# Recognising the phosphatase NudJ with a minibinder

A tryptophan, with its broad indole ring, is the most distinctive residue of this site on NudJ, a phosphatase from Pseudomonadota. It sits on a strand, in a surface that also takes in several loops and helices.

The target sequence: MIWKPHTTVAAIVEQDGRFLLVEEETTDGIRLNQPAGHVENGESLLEAVIRETREETAYRFKPQSLLGIYHWRHPLKDITYLRFAFIGLADDHQPDQSLDDGIIRAVWMTPEEIRASQARHRSPQVLACVEHYLAGQHFPLHVITHL

The starting binder, of 86 residues: SAEELRKKYAGLDKELDELIVEMQKGKLSDEEFEKYKKIAEEIFKKYDASDFEMKQNEQGNVAMRATLPDGISAIAFAINKDLLNQ

In silico complex, binder last:
């Protein structure tokens, strides 16, 4: 098998001082993450992040900018993640929609709550994305050319 | 169930959260790392964990893990906050 990084996307949504996160069952227990997942065959990055947000939170995600690209090698497993994190809006919530398998709930958390719950974060990318967003980091979507 | 296990280990999560806040203030010296490693190991022992491991990389990021009696892998990360201002 040829080694490749896992290409993932994540949605960064802030509303009224709270960030959209999900609680998810994982092999490492219940974890907090942004709405996120692998890019699937045939998807653009934007299509993937819109799909993952809908599946995991029942929100429609409207990407506005790129927060950043996060290259993270898991310190205890032979896995590397390449996360494309997108800033955008979430609307059209469907509260009765079933969430994707393994998703316990969508939650809205303040930065203080997120900083105080790091033992439950899926990865250090969770905090890094929030802090970079609060610092004003963003890039125009056109830095990504979909061919 | 996942909710019952989360409730059972909420105390562990809280103790680890407090430790993580201390560890993420910057890259740890060898002395600081060994101090926090001992504290983390004591926390996990309260919950009858086994296979404890903790590492700091060159960037100052820390990972720790252990196996809980219910077969759950407990893993946590403390990111070096100095990296977030670059």
């Amino acid at each position: 098998m040829i080694w490749k990084p896992h290409t993932t996307v994540a949605a960064i949504v802030e509303q009224d001082g709270r960030f959209l996160l999900v609680e998810e069952e994982t092999t490492d227990g219940i974890r907090l993450n942004q709405p996120a997942g692998h890019v699937e065959n045939g998807e653009s990055l934007l299509e993937a992040v819109i799909r993952e947000t809908r599946e995991e939170t029942a929100y429609r995600f409207k990407p506005q900018s790129l927060l950043g690209i996060y290259h993270w090698r898991h310190p205890l497993k032979d896995i590397t993640y390449l996360r494309f994190a997108f800033i955008g809006l979430a609307d059209d919530h469907q509260p009765d929609q079933s969430l994707d398998d393994g998703i316990i709930r969508a939650v809205w958390m303040t930065p203080e709550e997120i900083r105080a719950s790091q033992a439950r974060h899926r990865s250090p990318q969770v905090l890094a994305c929030v802090e970079h967003y609060l610092a004003g980091q963003h890039f125009p979507l056109h830095v990504i050319t979909h061919l | 169930s996942a909710e019952e296990l989360r409730k059972k280990y909420a105390g562990l999560d809280k103790e680890l959260d407090e430790l993580i806040v201390e560890m993420q203030k910057g890259k740890l010296s060898d002395e600081e790392f060994e101090k926090y490693k001992k504290i983390a190991e004591e926390i996990f022992k309260k919950y009858d964990a086994s296979d404890f491991e903790m590492k700091q990389n060159e960037q100052g990021n820390v990972a720790m893990r252990a196996t809980l009696p219910d077969g759950i892998s407990a893993i946590a990360f403390a990111i070096n906050k100095d990296l977030l201002n670059q």

All structures and outcomes here are computed rather than measured, with each mutation's effect inferred from the predicted interface. Every round mutates the binder and is compared with the reference, the best design up to that point.

## Round 1: p.Arg6Ile/p.Leu84Ser

The pair p.Arg6Ile/p.Leu84Ser is predicted to be very harmful. In the reference, Arg6 on the binder's first helix forms a salt bridge with target Glu23 and rests on target Ile30. Binder Leu84, in a loop near the chain's end, lies against target Ala128 and Glu131, and its backbone hydrogen-bonds to target His132. The mutant cannot be placed reliably on NudJ, so its contacts are unknown, and either mutation could be responsible.

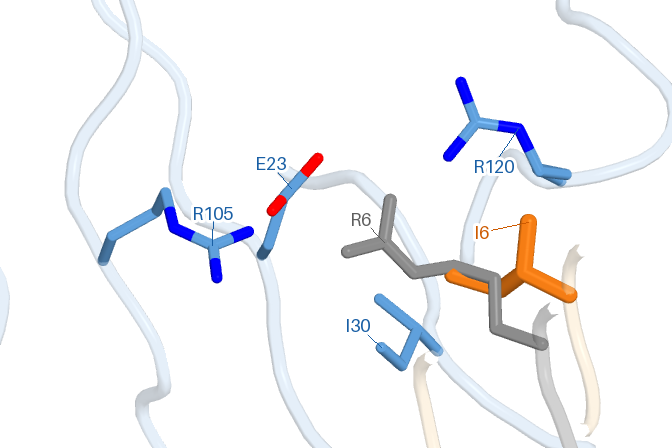
Binder p.Arg6Ile, with the old side chain in gray, the new one in orange, and target Glu23, Ile30, Arg105 and Arg120 in blue. Here and below, any dashes link polar atoms that lie close in one sampled model; the text counts only contacts that most of the models share.

## Round 2: p.Ile79Val/p.Leu84Ile

Together, p.Ile79Val/p.Leu84Ile are predicted to be harmless, and the reference stands. Binder Val79 still meets target Pro124, while binder Ile84 keeps leucine's contacts and adds packing against target His132. Both loop positions appear to tolerate a modest reshaping of an aliphatic side chain.

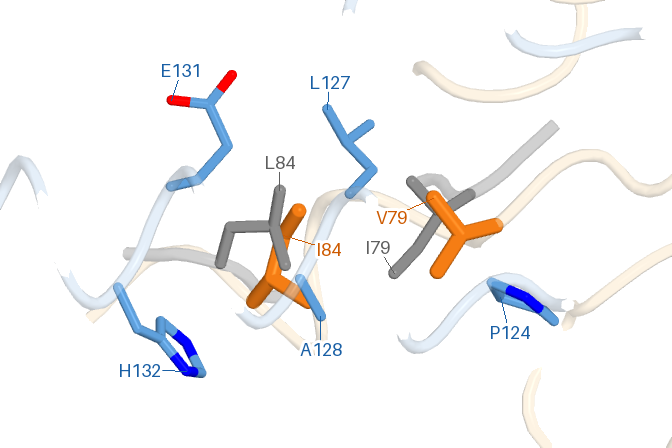
Binder p.Ile79Val/p.Leu84Ile with target Pro124, Leu127, Ala128, Glu131 and His132.

## Round 3: p.Gln24Leu

On its own, p.Gln24Leu is predicted to be severely harmful. Binder Gln24, on the first helix, hydrogen-bonds to target Gln118, which leucine merely grazes. A bond from binder Ser73 to target Asp28 also disappears. A polar amide probably suits this neighbourhood better than a hydrocarbon does.

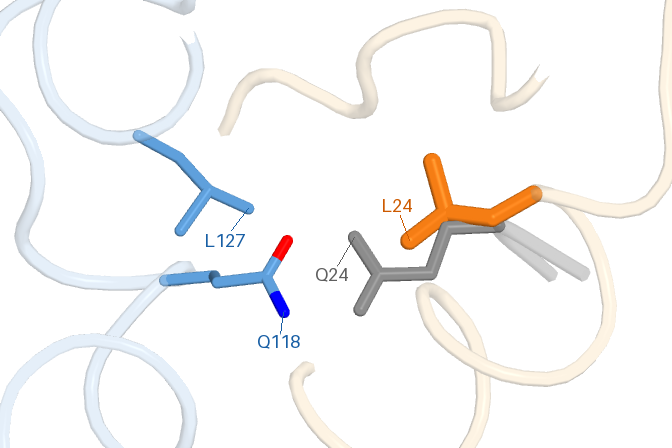
Binder p.Gln24Leu beside target Gln118 and Leu127.

## Round 4: p.Ile20Met/p.Gln24Asn

The combination p.Ile20Met/p.Gln24Asn is predicted to be very harmful. Binder Ile20, a helical turn before position 24, covers target Gln118 and Ala119, but methionine retains only the alanine. Binder Asn24 keeps an amide on a shorter arm and makes no bond to target Gln118. Lost reach and altered packing are both plausible causes.

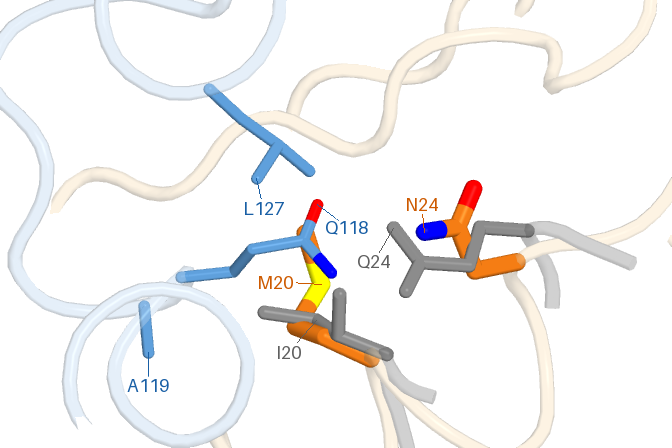
Binder p.Ile20Met/p.Gln24Asn with target Gln118, Ala119 and Leu127.

## Round 5: p.Leu16Tyr

A harmful effect is predicted for p.Leu16Tyr. At this position on the binder's first helix, leucine and tyrosine both lie against target Ala119. The larger ring gains no partner, but the contacts do not explain the decline.

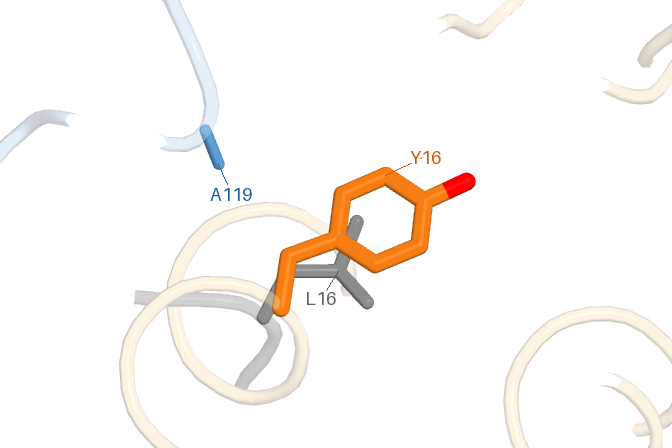
Binder p.Leu16Tyr next to target Ala119.

## Round 6: p.Arg65Lys/p.Ala74Tyr

The pair p.Arg65Lys/p.Ala74Tyr is predicted to be helpful, and both mutations enter the reference. On the binder's second strand, Lys65 has less contact with target Leu76 than arginine had. On the third, binder Tyr74 brushes target Asp28, Arg31 and Ala119, where alanine brushed only the arginine. Such light contacts offer no clear explanation, and neither mutation can be credited alone.

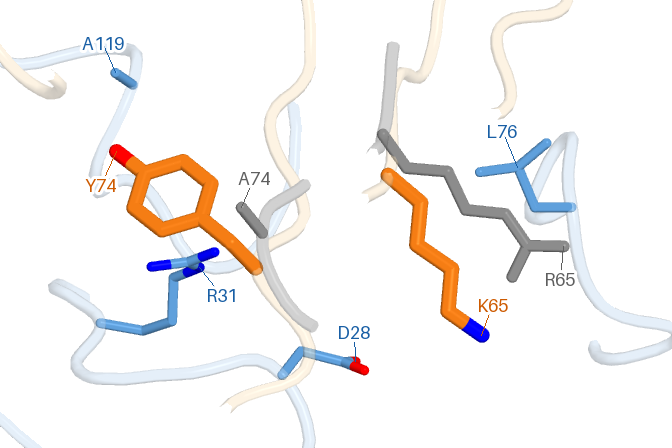
Binder p.Arg65Lys/p.Ala74Tyr with target Asp28, Arg31, Leu76 and Ala119.

## Round 7: p.Phe77Tyr

Adding a hydroxyl through p.Phe77Tyr is predicted to be helpful, and the mutation is carried forward. The ring, on the binder's third strand, nestles among target Trp72, His74, Arg122, Ser123 and Pro124. Tyrosine preserves all this packing and adds a hydrogen bond to target His74. The likely lesson is that an aromatic ring can profit from a polar tip when a partner lies within reach. Elsewhere, binder Lys55 and Asn57 settle against target Pro75, and the asparagine bonds to the backbone of target Arg73, which may also contribute.

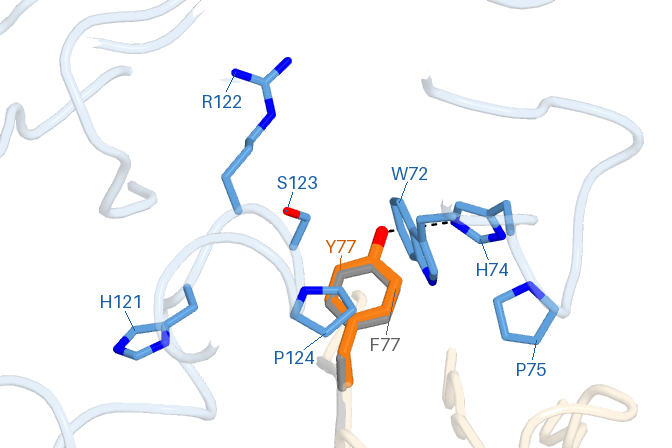
Binder p.Phe77Tyr among target Trp72, His74, Pro75, His121, Arg122, Ser123 and Pro124.

## Round 8: p.Ile20Gln/p.Ile75Thr

With p.Ile20Gln/p.Ile75Thr, the predicted effect is very harmful. Binder Gln20 keeps the packing against target Gln118 and Ala119 and even bonds to their backbone. On the third strand, however, binder Thr75 gives up isoleucine's packing against target Asp28 and its backbone hydrogen bond to target Arg31. A loosened strand may outweigh the new bonds, or stripping water from the glutamine may be costly.

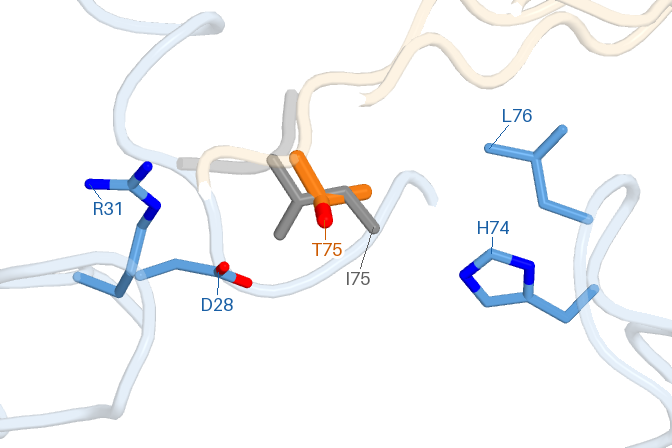
Binder p.Ile75Thr with target Asp28, Arg31, His74 and Leu76.

## Round 9: p.Asn61Phe/p.Tyr74Ser

The mutations p.Asn61Phe/p.Tyr74Ser are predicted to be harmful. Binder Asn61, on the second strand, only skims target Trp72 and Pro75, whereas phenylalanine presses against target Trp72 and Pro124. Binder Ser74 loses tyrosine's faint contact with target Ala119, and its neighbours suffer too: binder Ser73 releases target Asp28, and binder Ala76 leaves target Ala119. The added aromatic packing may fail to compensate, or may itself be unfavorable.

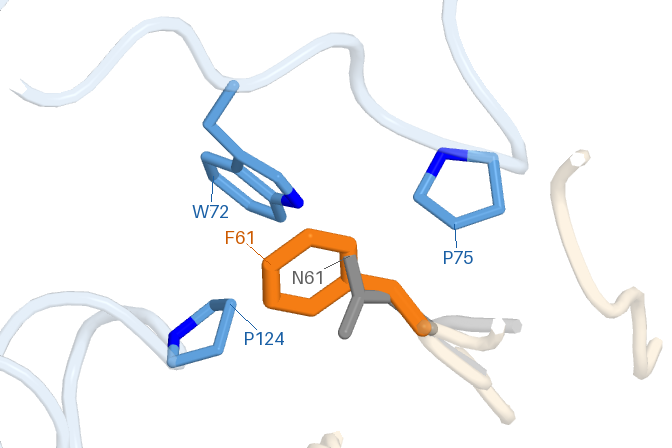
Binder p.Asn61Phe near target Trp72, Pro75 and Pro124.

## Round 10: p.Asn57Leu

The single mutation p.Asn57Leu is predicted to be harmful. On the binder's first strand, both residues rest against target Pro75, but only asparagine bonds to the backbone of target Arg73. Binder Lys55 also loses its contact with target Pro75. Since the side chains are similar in shape, the missing amide is the probable cause.

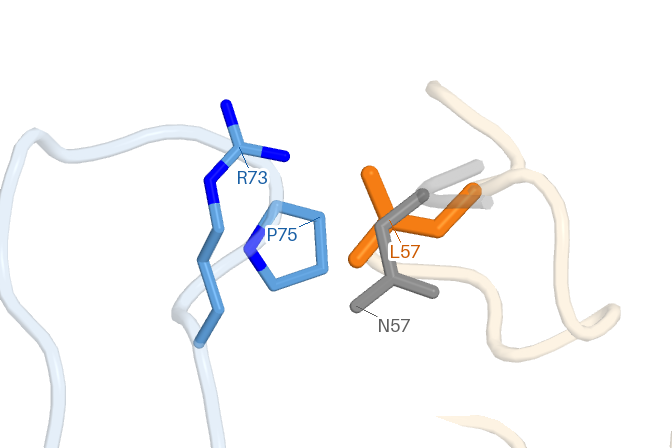
Binder p.Asn57Leu beside target Arg73 and Pro75.

## Round 11: p.Gln24Tyr

For p.Gln24Tyr, the predicted outcome is harmful. Tyrosine exchanges the bond to target Gln118 for one to target Glu131 and lies against target Leu127. Meanwhile binder Asn57 loses its bond to the backbone of target Arg73. Accommodating the ring may shift the binder at the expense of other contacts.

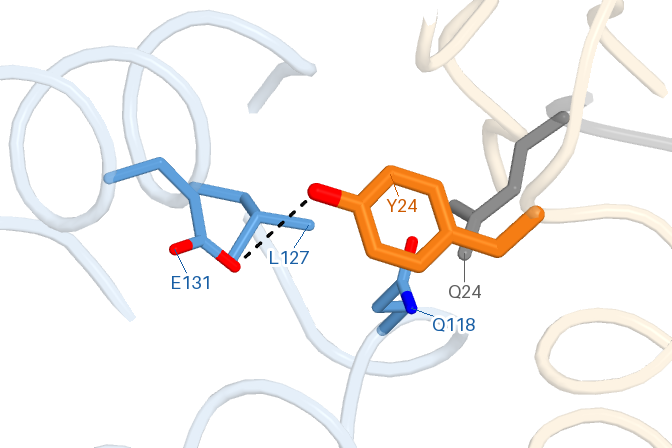
Binder p.Gln24Tyr with target Gln118, Leu127 and Glu131.

## Round 12: p.Leu16Pro/p.Ser73Gly

Taken together, p.Leu16Pro/p.Ser73Gly are predicted to be harmful. Binder Gly73, on the third strand, keeps a backbone-to-backbone bond with target Thr27 but lacks serine's bond to target Asp28. Binder Pro16 makes fuller contact with target Ala119 than leucine does, yet proline tends to distort helices, and binder Ala2 on the same helix leaves target Glu25 and Ile30. Either mutation could account for the loss.

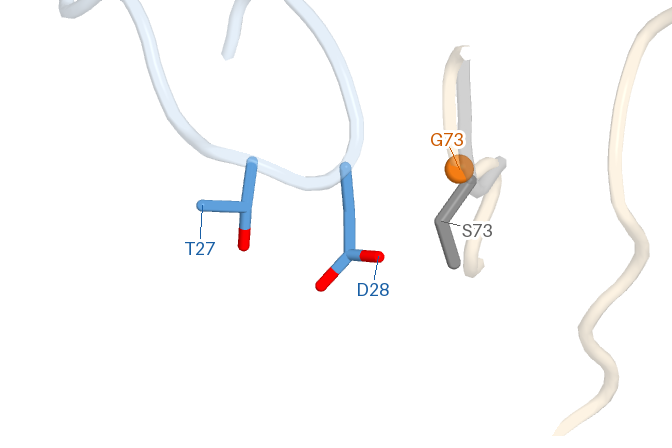
Binder p.Ser73Gly next to target Thr27 and Asp28.

## Round 13: p.Glu3Phe/p.Leu16Tyr

The pair p.Glu3Phe/p.Leu16Tyr is predicted to be harmless and is not retained. Near the start of the first helix, binder Glu3 grazes target Ile30 and Arg105, and phenylalanine grazes target Ile30 and Ile104. Binder position 16 stays in marginal contact with target Ala119. Tyrosine there was unfavorable in round 5, so the accompanying mutation or the changed reference may mask its cost.

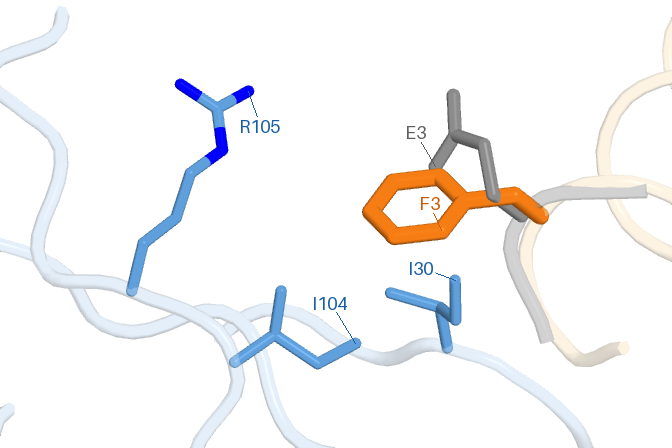
Binder p.Glu3Phe with target Ile30, Ile104 and Arg105.

## Round 14: p.Asp17Glu/p.Glu53Gln

A neutral effect is predicted for p.Asp17Glu/p.Glu53Gln, leaving the reference unchanged. Binder Asp17, on the first helix, touches target Ser117 and bonds to the backbone of target Gln118 and Ala119. Glutamate keeps those bonds, adds another to target Gln118, and moves its packing to target Ala116 and Gln118. Preserving the hold on the backbone may be what makes the extra length tolerable. Binder position 53, on the first strand, only skims target Leu76 in either form.

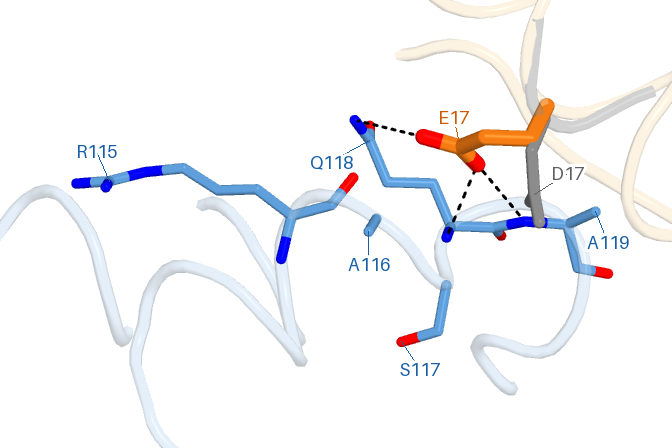
Binder p.Asp17Glu alongside target Arg115, Ala116, Ser117, Gln118 and Ala119.

## Round 15: p.Ala2Glu/p.Tyr77Ile

The combination p.Ala2Glu/p.Tyr77Ile is predicted to be severely harmful. Binder Ile77 still reaches target Trp72 and Pro124, but loses target His74, Arg122 and Ser123, including the hydrogen bond. At the start of the first helix, binder Glu2 lies against target Ile30 and Ile104 and brings a negative charge near target Glu25, where alanine had simply packed. An underfilled pocket and charge repulsion could both contribute.

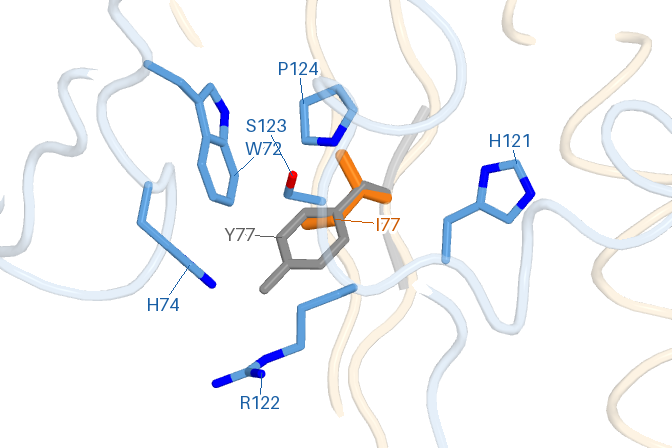
Binder p.Tyr77Ile among target Trp72, His74, His121, Arg122, Ser123 and Pro124.

## Round 16: p.Tyr9Trp/p.Asp17Asn

Jointly, p.Tyr9Trp/p.Asp17Asn are predicted to be helpful, and both join the reference. On the first helix, binder Trp9 lightly touches target Arg120, whereas tyrosine had no steady partner. Binder Asn17 rests against target Ala116 and bonds to the backbone of target Arg115, Ala116 and Gln118, where aspartate bonded to target Gln118 and Ala119. An amide can donate hydrogen bonds as well as accept them, which may explain the new pattern. Binder Asp13 also gains a salt bridge with target Arg120. Each mutation's share of the benefit is unknown.

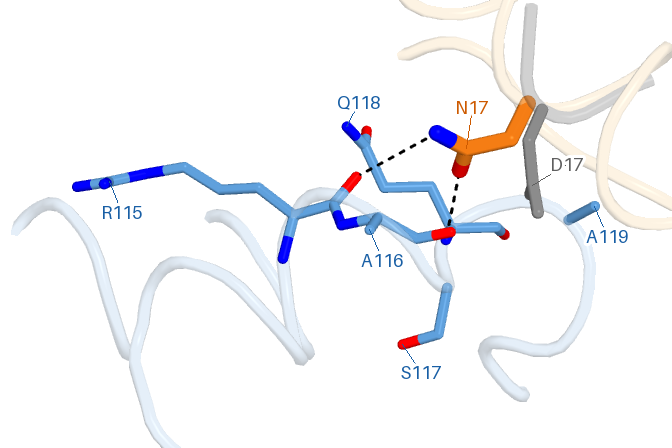
Binder p.Asp17Asn alongside target Arg115, Ala116, Ser117, Gln118 and Ala119.

## Round 17: p.Gln24Ile

The mutation p.Gln24Ile is predicted to be harmful. In this reference, binder Gln24 only brushes target Gln118 and Leu127, and isoleucine brushes the former, so no lost hydrogen bond at this position explains the result. Contacts shift at binder Asn17 and Leu84, suggesting a wider adjustment. Glutamine's polarity and helix-friendly shape may matter even without a direct bond.

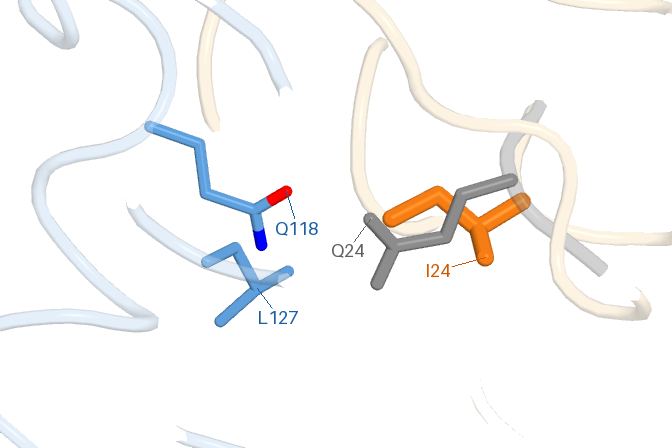
Binder p.Gln24Ile beside target Gln118 and Leu127.

## Round 18: p.Arg6Ala/p.Asp13Glu

A harmful outcome is predicted for p.Arg6Ala/p.Asp13Glu. Binder Ala6 has no steady contact, forfeiting the salt bridge with target Glu23 while removing a positive charge near target Arg105. Further along the helix, binder Glu13 still lies against target Arg120 but loses aspartate's salt bridge to it. The missing ion pairs are the likely cost, and the second suggests that side-chain length matters as well as charge.

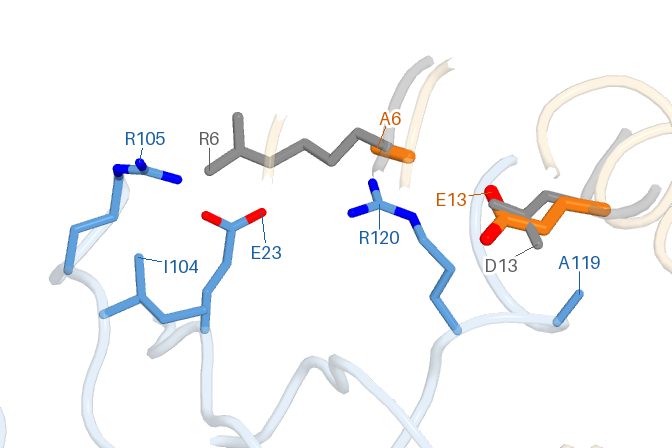
Binder p.Arg6Ala/p.Asp13Glu with target Glu23, Ile104, Arg105, Ala119 and Arg120.

## Round 19: p.Leu16Phe

By itself, p.Leu16Phe is predicted to be harmful. Both side chains scarcely reach target Ala119, but binder Asp13 loses its salt bridge with target Arg120, and binder Asn17 trades a backbone bond at target Arg115 for one at target Ala119. The ring may act indirectly, by unsettling its neighbours on the helix.

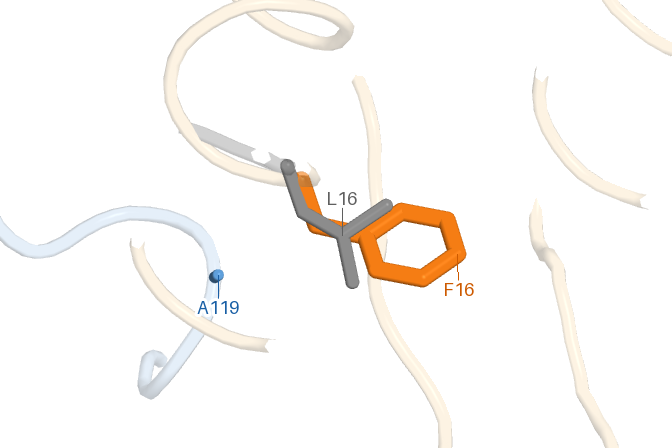
Binder p.Leu16Phe next to target Ala119.

## The resulting design

The best design is the reference from round 16, carrying p.Tyr9Trp/p.Asp17Asn/p.Arg65Lys/p.Ala74Tyr/p.Phe77Tyr. It is predicted to be far better than the start, and its interface is modelled with confidence.

Its sequence: SAEELRKKWAGLDKELNELIVEMQKGKLSDEEFEKYKKIAEEIFKKYDASDFEMKQNEQGNVAMKATLPDGISYIAYAINKDLLNQ

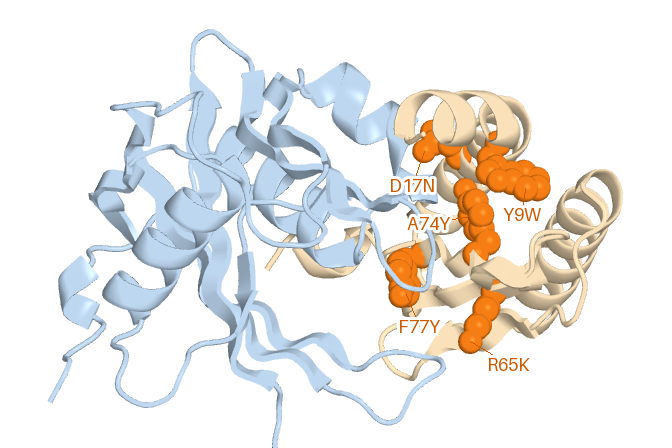
The whole final complex, with the target in pale blue, the binder in pale orange, and side chains that differ from the start as orange spheres.

## What NudJ asks of a binder

The predictions favor tyrosine at binder position 77, filling the pocket beside target Trp72 and bonding to target His74. This is the only gain traced to a single mutation. Among the other strand residues, they favor the amide of binder Asn57 for the backbone of target Arg73. Paired mutations give less direct support to binder Ser73 and Ile75 against target Asp28, and to binder Lys65 with Tyr74. In the terminal loop, aliphatic residues at binder positions 79 and 84 suit the surface around target Pro124 and Ala128.

Along the first helix, the favored design matches binder Arg6 with target Glu23 and binder Asp13 with target Arg120. Binder Asn17, adopted together with Trp9, offers an amide to the target backbone, and binder Ile20 covers target Gln118 and Ala119. These preferences also rest on paired mutations, whereas single mutations support binder Leu16 and, especially, Gln24.

The predictions argue against replacing binder Gln24 or Asn57 with hydrophobic residues, and give no reason to put an aromatic ring or proline at binder position 16. They also disfavor designs that break the helix's salt bridges, or that combine a smaller binder residue at 77 with an acid near target Glu25. A new contact is best weighed against those lost with it.